Student: The target is a DUF2299 domain-containing protein from unclassified Theionarchaea, with this sequence: MSSQLEKKVEELCLGEGITLRKVHNAMANFQLNLQFPTPQSNINVFQPKGKDDMIVIGAVIEIAQPHRQSLRALDTKRREEFIWNLRIALAKGSVEFELRHPDNVLEFVRVHKFLYEDGFSKNAFMNALFDVNRSKLLVIWSIQKEFGISPSRAPEEGASMYR

The starting design is a minibinder of 91 residues: MSLEEILARLEEHLVEAKAEYDREGSGDRSPAFALEAVREVRELVAIDASDRELRLGRKRFERHMDHIGFRFVLEGGNEELAEVYVEFLEQ

Co-folded model of the target and the binder:
Amino acid sequence: MSSQLEKKVEELCLGEGITLRKVHNAMANFQLNLQFPTPQSNINVFQPKGKDDMIVIGAVIEIAQPHRQSLRALDTKRREEFIWNLRIALAKGSVEFELRHPDNVLEFVRVHKFLYEDGFSKNAFMNALFDVNRSKLLVIWSIQKEFGISPSRAPEEGASMYR
Amino acid sequence: MSLEEILARLEEHLVEAKAEYDREGSGDRSPAFALEAVREVRELVAIDASDRELRLGRKRFERHMDHIGFRFVLEGGNEELAEVYVEFLEQ
């Protein structure tokens, strides 16, 4: 079952022209890093050990130090408002997510979807990629709306399997 | 390791996972729900519940764990929780 899902993902990516590479992760049956929708944007697809009937499609957004400094410079009420606005915006979407924000300074966002084997299709997989990408953009744009676009500003992206 | 031992270890690690989520200000209640669910499974084991009741209790627990277990651990959570959860799934 797990090798079947990995093969299905790899074949679908090949057919759709999505570049992927294999990533080693001891806690996953497999992990693939996809360049989607552009080479500068990464989405991870992995199967957790012991969960042979599903995959996780997700991304991690690590907030860059200049933006963390800008968040720290806000007063406490403004920082809380930013976190709550982002949480509510993500909750309206179709992804699972986690915000990590010690002292209300956003540092890390994970967005992901589960896709179970009995529901695997091109349609389900491609829509999961679109949903995850749009959620990444929501996070990035929320930061840019608050603090503007930095002159060196490719939005920072992290791997969802960051260990 | 027996199922009861595995469940006891899961509960211990879930108490810590809940504390970590609380400290991070996550607001995600999945660790609290998983902790409640593992306690329910332990109760079902203790009263020698039917195979069906135990199976459904395990499924409810797994549902909450799937939101936190592998992702939480794979992204910097409690690695020990992930290892014990894999052991549970193999039972």

How does it sit on the target?

Tutor: The structures and binding outcomes here all come from computer prediction, not from measurement. The binder lays helix 3 across the target's strands, with H67 against target E96 and F114, F70 on P48, R71 on R110 and L74 on F46. Binder E62 and D66 form salt bridges with target K51, in a loop that helix 4 also touches. The end of binder helix 1 and the loop after it meet target E98, R100 and H101. This design is our reference until a variant improves on it.

Student: What does the substitution E24K do, in binder helix 1?

Tutor: Predicted binding is weaker. Binder E24 rests against target R100, close to the like charge of E98. The lysine variant cannot be placed reliably, so its contacts are unknown. A positive charge may suit E98 yet be unwelcome beside R100. E24 stays.

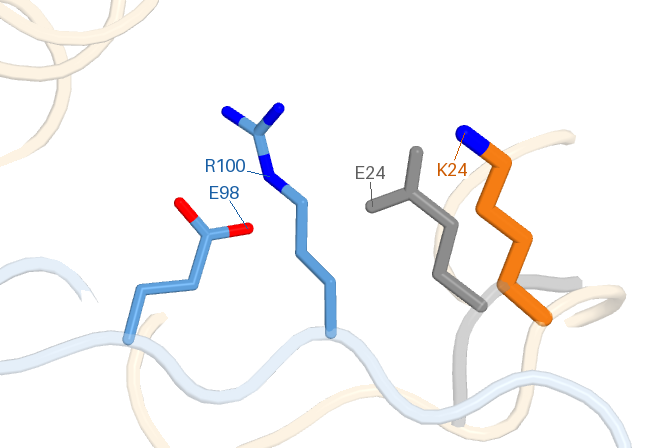
E24K laid onto the reference pose near target E98 and R100, with the old side chain gray, the new one orange and target residues blue. Here and below, any dashes link polar atoms that lie close in one sampled model; some don't hold up in repeat predictions, and the text doesn't count them.

Student: And S26N, in the loop that follows?

Tutor: Predicted binding is about the same. The serine only grazes the target, whereas asparagine hydrogen bonds to target E98 and the backbone of L99. Binder R29 also gains a salt bridge with target E96. Such bonds may merely repay the cost of taking polar groups out of water. The reference keeps S26.

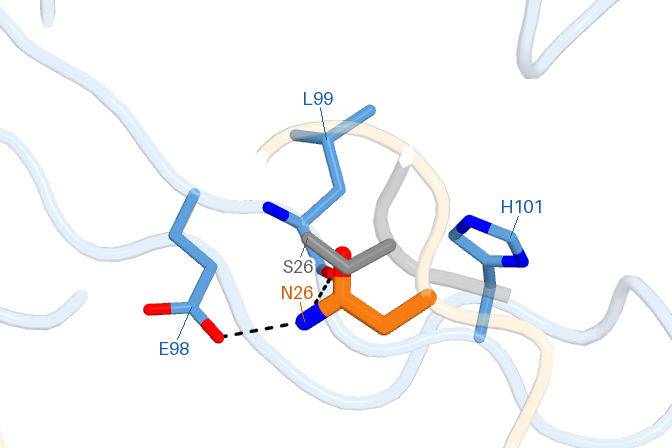
S26N beside target E98, L99 and H101.

Student: What about H67N, in helix 3?

Tutor: It leaves predicted binding essentially unchanged. Histidine hydrogen bonds to target E96 and lies against F114, while the asparagine bonds to target R110 and H112. One set of contacts seems to stand in for the other, and H67 remains.

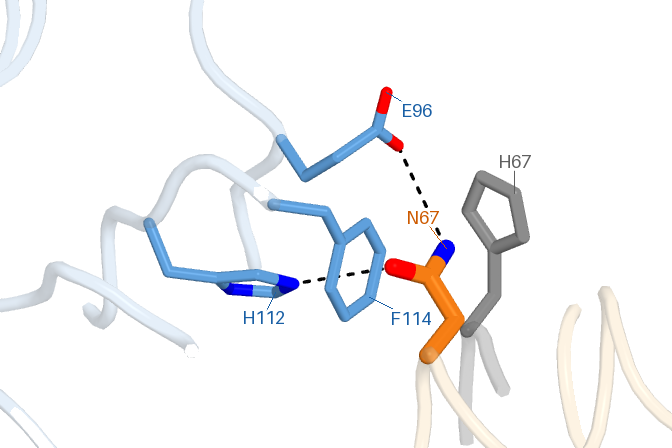
H67N with target E96, H112 and F114.

Student: Back in the binder's loop, how does S26L fare?

Tutor: There is no real change in predicted binding. Leucine just brushes target H101, and the hydrogen bonds from binder G25 to target H101 and binder H67 to target E96 disappear. The hydrophobic side chain apparently finds nowhere to settle, and it is not adopted.

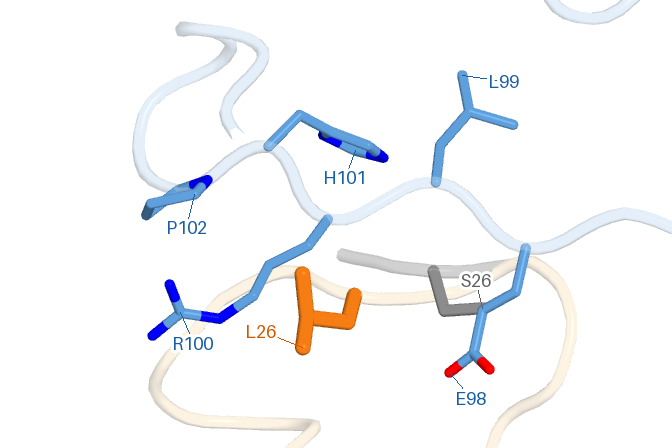
S26L near target E98, L99, R100, H101 and P102.

Student: What happens when E75D shortens an acidic side chain in helix 3?

Tutor: Predicted binding holds level. Glutamate makes only glancing contact with target V60, R100, F108 and R110, and aspartate sits near the negative charge of target E98. Binder Y21 gains a hydrogen bond while binder H67 loses one, so small effects may cancel. E75 stays.

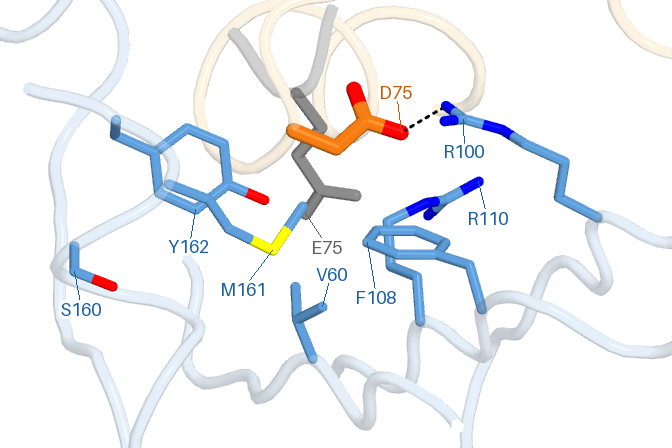
E75D with target V60, R100, F108 and R110.

Student: And F70V, in the same helix?

Tutor: Predicted binding is much stronger. Phenylalanine lies on target P48, but valine nestles among target F46, V56, H112 and F114, a largely hydrophobic patch on the strands. Binder S26, D66 and R71 gain packing against target E98, M54 and R100 respectively, although binder H67 loses its hydrogen bond to target E96. The smaller side chain probably lets the whole helix seat better. This variant becomes the reference.

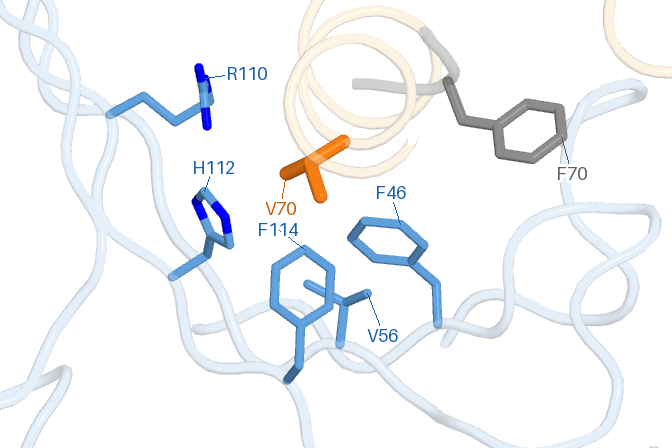
F70V, with the old binder laid onto the new pose, among target F46, V56, R110, H112 and F114.

Student: How do G25T in the loop and R71W in helix 3 do together?

Tutor: The pair gives weaker predicted binding. Threonine touches target E98, whereas glycine makes a backbone hydrogen bond to target H101. Tryptophan lies against target E98 and R110 and hydrogen bonds to E98, but cannot supply the arginine's salt bridge to it. Either loss could matter, and neither substitution is kept.

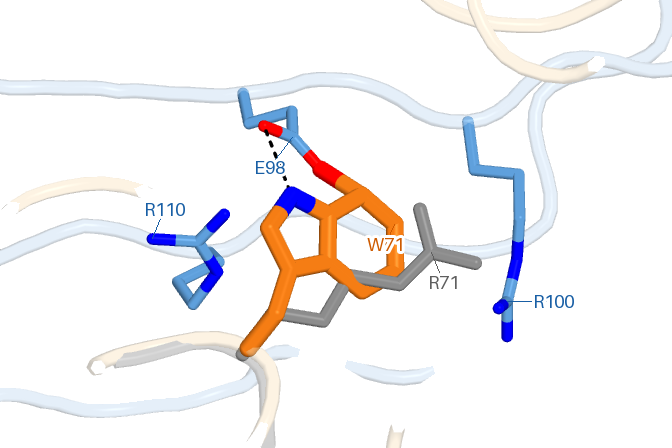
R71W beside target E98, R100 and R110.

Student: What does V86S do, over in helix 4?

Tutor: It makes predicted binding weaker. Valine leans on target K49, which serine hardly reaches, and binder D66 loses its packing against target K51. Lysine has a long hydrocarbon stem beneath its charge, which plausibly favors a nonpolar neighbor. V86 is retained.

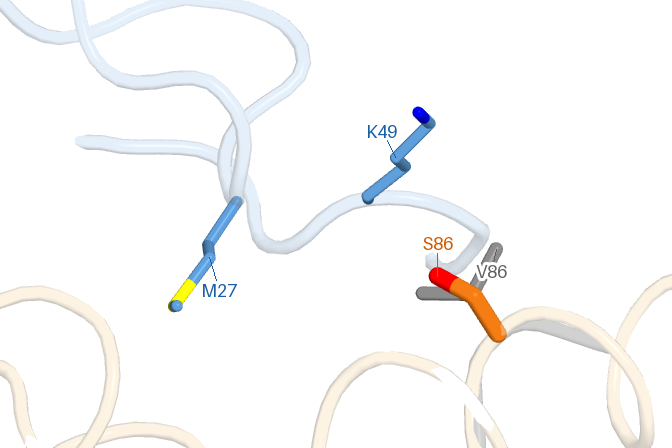
V86S near target M27 and K49.

Student: What about L74W, in helix 3?

Tutor: Predicted binding is far weaker. Leucine fits among target N44, F46, V60 and R110. Tryptophan touches these plus G58 and A59, but the binder's loop loses packing on target E98, and binder D28 loses its salt bridge with target R110. The large ring may prop the interface apart, so L74 stays.

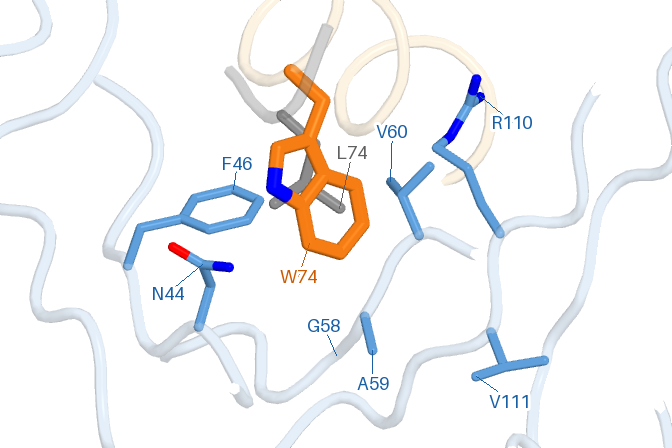
L74W among target N44, F46, G58, A59, V60 and R110.

Student: And L74H, at the same position?

Tutor: Again, predicted binding is much weaker. Histidine reaches target G58 and A59 but leaves N44. The salt bridge from binder D28 goes here too, as does packing by binder D66 on target K51 and M54, despite gains elsewhere. Together, these variants suggest that the site prefers a branched aliphatic shape to a flat ring. The reference keeps leucine.

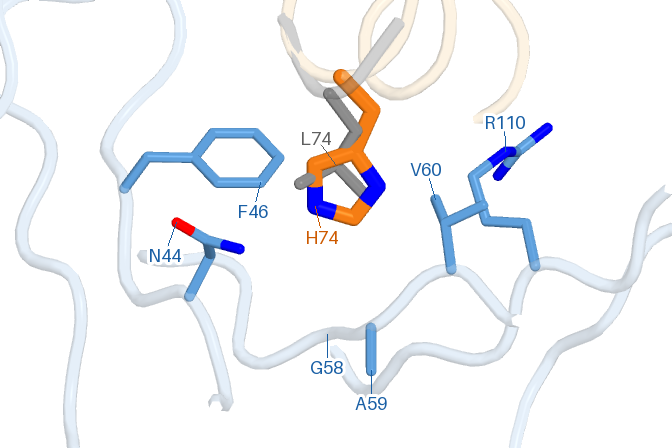
L74H among target N44, F46, G58, A59, V60 and R110.

Student: How does V86W compare with the reference?

Tutor: The two are comparable in predicted binding. Tryptophan keeps valine's contact with target K49 and adds M27, while binder L89 loses its contact with target K51. Taken with the serine variant, this suggests that covering K49 is useful and further bulk adds little. V86 remains.

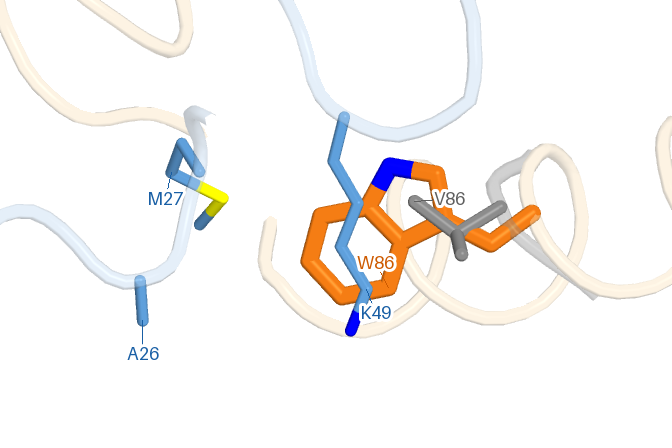
V86W beside target A26, M27 and K49.

Student: What comes of combining H67Y and V70E in helix 3?

Tutor: Much weaker predicted binding. In the reference, binder H67 lies against target E96 and F114, and binder V70 fills the hydrophobic patch. The variant has no trustworthy placement from which to read new contacts. Burying a glutamate in that patch is a likely cost, though the tyrosine's part cannot be separated. Both are dropped.

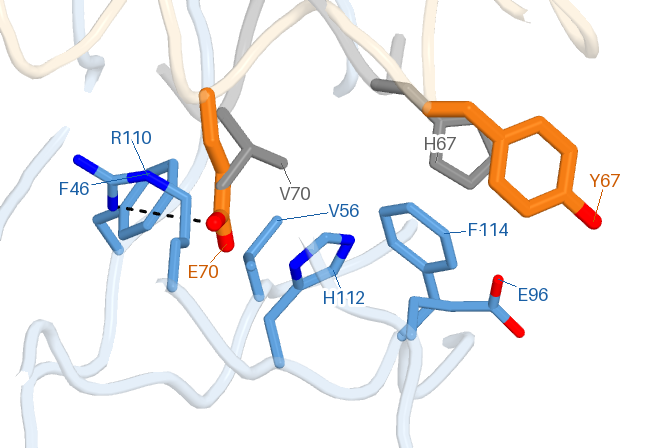
H67Y and V70E with target F46, V56, E96, R110, H112 and F114.

Student: And V73Y, a turn further along?

Tutor: Predicted binding comes out weaker. Valine contacts target M27 and F46, with a backbone hydrogen bond to target N25. Tyrosine spreads onto target A28 and P48 and hydrogen bonds with M27 and Q31. Meanwhile binder H67 leaves target E96 and F114, and binder L74 leaves target V60. Accommodating the ring seems to disturb its neighbors, and V73 stays.

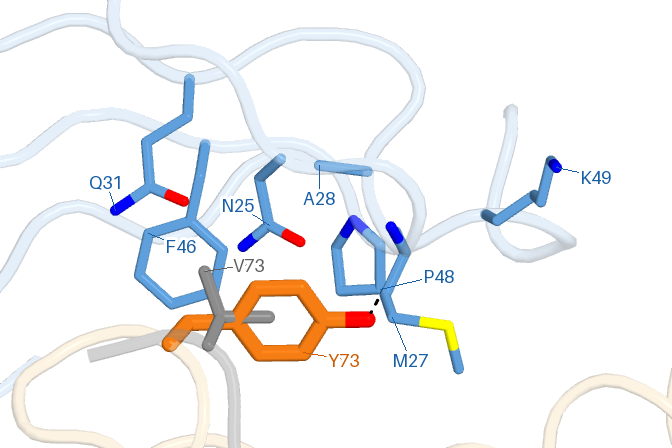
V73Y among target N25, M27, A28, Q31, F46 and P48.

Student: What does G27T do in the binder's loop?

Tutor: It gives stronger predicted binding. Glycine scarcely meets target L99. Threonine rests against target L99 and H101 and hydrogen bonds to the L99 backbone, including a backbone-to-backbone bond. Being less flexible than glycine, it may steady the loop against that strand. Although binder E75 loses a salt bridge with target R110, this variant is the new reference, carrying F70V and G27T.

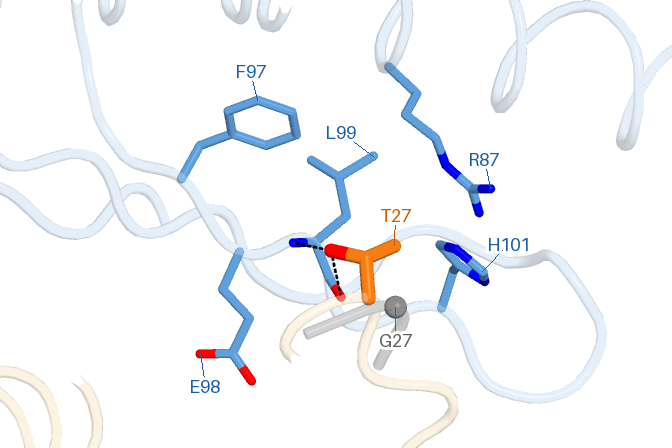
G27T with target R87, F97, E98, L99 and H101.

Student: What if D66N removes a charge from helix 3?

Tutor: Predicted binding hardly moves. Aspartate forms a salt bridge with target K51 and touches M54 and F114, while asparagine keeps only F114. The bridge looks dispensable, perhaps because binder E62 also pairs with that lysine. The reference keeps D66.

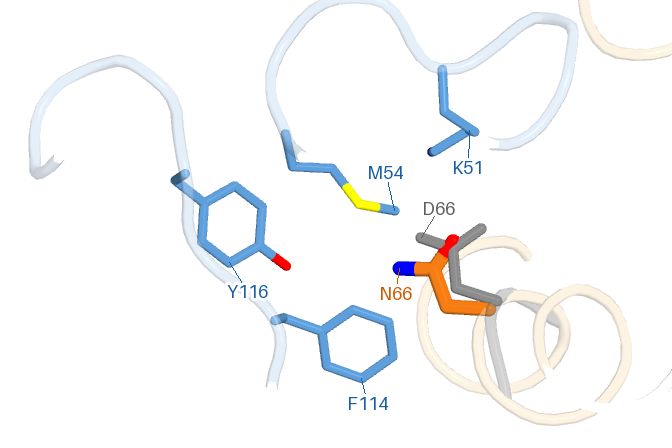
D66N near target K51, M54, F114 and Y116.

Student: How about G25N in the loop with Y85K in helix 4?

Tutor: Predicted binding stays much as it is. Glycine already bonds to target H101 through its backbone, and asparagine adds side-chain contact there. Binder position 85 remains peripheral, skimming target K49 instead of K51. Binder V73 gains packing while binder D66 loses some, so the changes may offset each other. Neither substitution is carried forward.

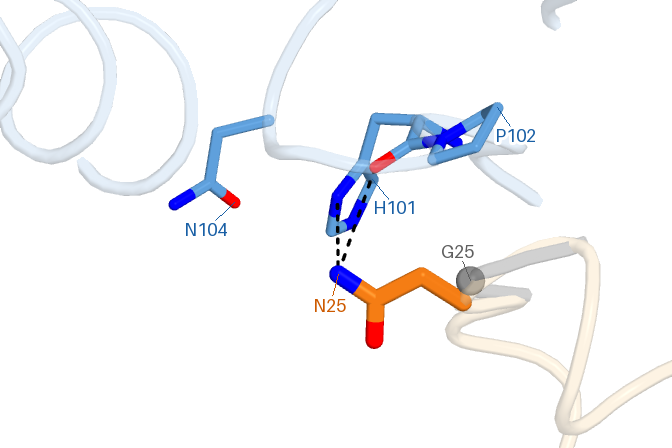
G25N beside target H101, P102 and N104.

Student: And G69L with F72Y, both in helix 3?

Tutor: Together they make predicted binding stronger. Glycine has no consistent target contact, whereas leucine covers target P48. Binder position 72 lies on target M27 with either ring. Binder L74 and E79 gain contact with target G58 and M27 respectively, and binder E75 regains its salt bridge with target R110, though binder D66 leaves target M54. Leucine's packing and greater helix preference offer a plausible explanation, but no variant separates the two substitutions. Both join the reference.

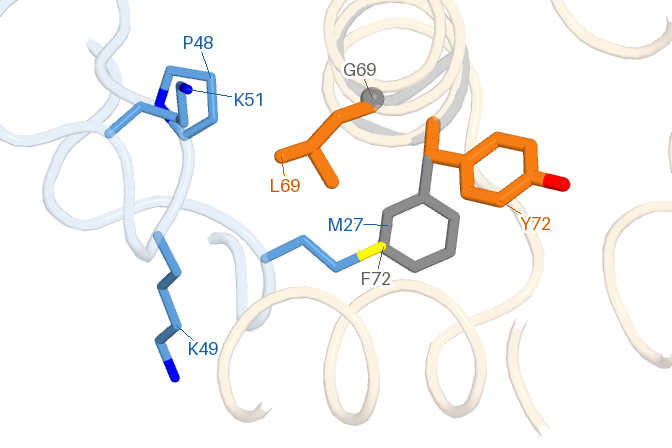
G69L and F72Y with target M27, P48, K49 and K51.

Student: What does R71Y do in that helix?

Tutor: Predicted binding becomes far weaker. Arginine forms a salt bridge with target E98 and lies along R100 and R110, while tyrosine keeps only R100. The binder's loop also loses contacts from G25 and T27 to target H101. The tryptophan variant lacks this salt bridge too, which fits a need for positive charge here. R71 stays.

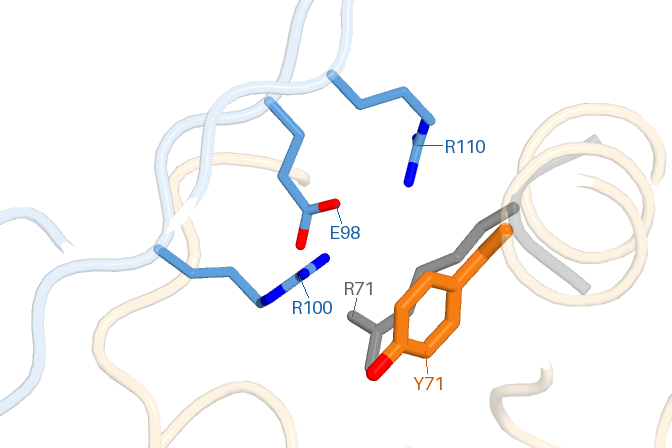
R71Y beside target E98, R100 and R110.

Student: Which design is best overall?

Tutor: The one carrying G27T, G69L, F70V and F72Y. Its interface is modelled with confidence, and its predicted binding is much stronger than the starting design's.

Its sequence is: MSLEEILARLEEHLVEAKAEYDREGSTDRSPAFALEAVREVRELVAIDASDRELRLGRKRFERHMDHILVRYVLEGGNEELAEVYVEFLEQ

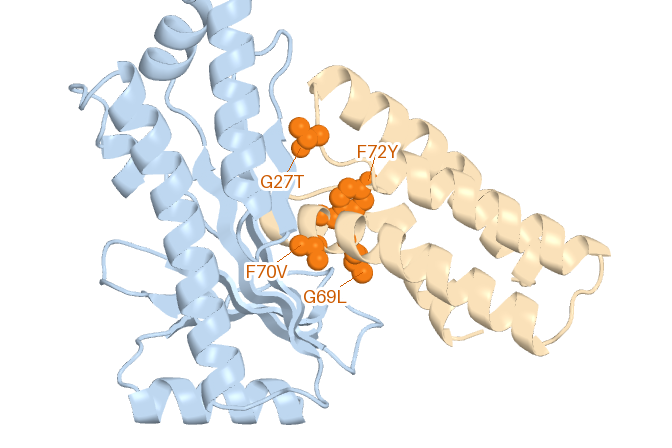
The final complex, with the target pale blue, the binder pale orange and side chains that differ from the start as orange spheres.

Student: So what does this target want from a binder?

Tutor: The predictions favor a helix that presents modest aliphatic side chains to the target's strands. Binder V70 fits among target F46, V56, H112 and F114, binder L74 beside target F46 and V60, and binder V73 against target M27 and F46. At the rim, they favor binder L69 and Y72 as a pair, over target P48 and M27, and a nonpolar residue at binder position 86 against target K49.

On the polar side, they favor arginine at binder position 71, paired with target E98, and threonine at binder position 27, bonded to the backbone of target L99. Binder positions 26, 66, 67 and 75 tolerate the single substitutions tried without any predicted gain.

The predictions argue against rings at binder positions 70, 71, 73 and 74, lysine at 24, serine at 86 and, with less certainty, a buried charge at 70. A larger side chain can touch more of this target and still give weaker predicted binding, so judge each substitution by how the rest of the interface sits around it.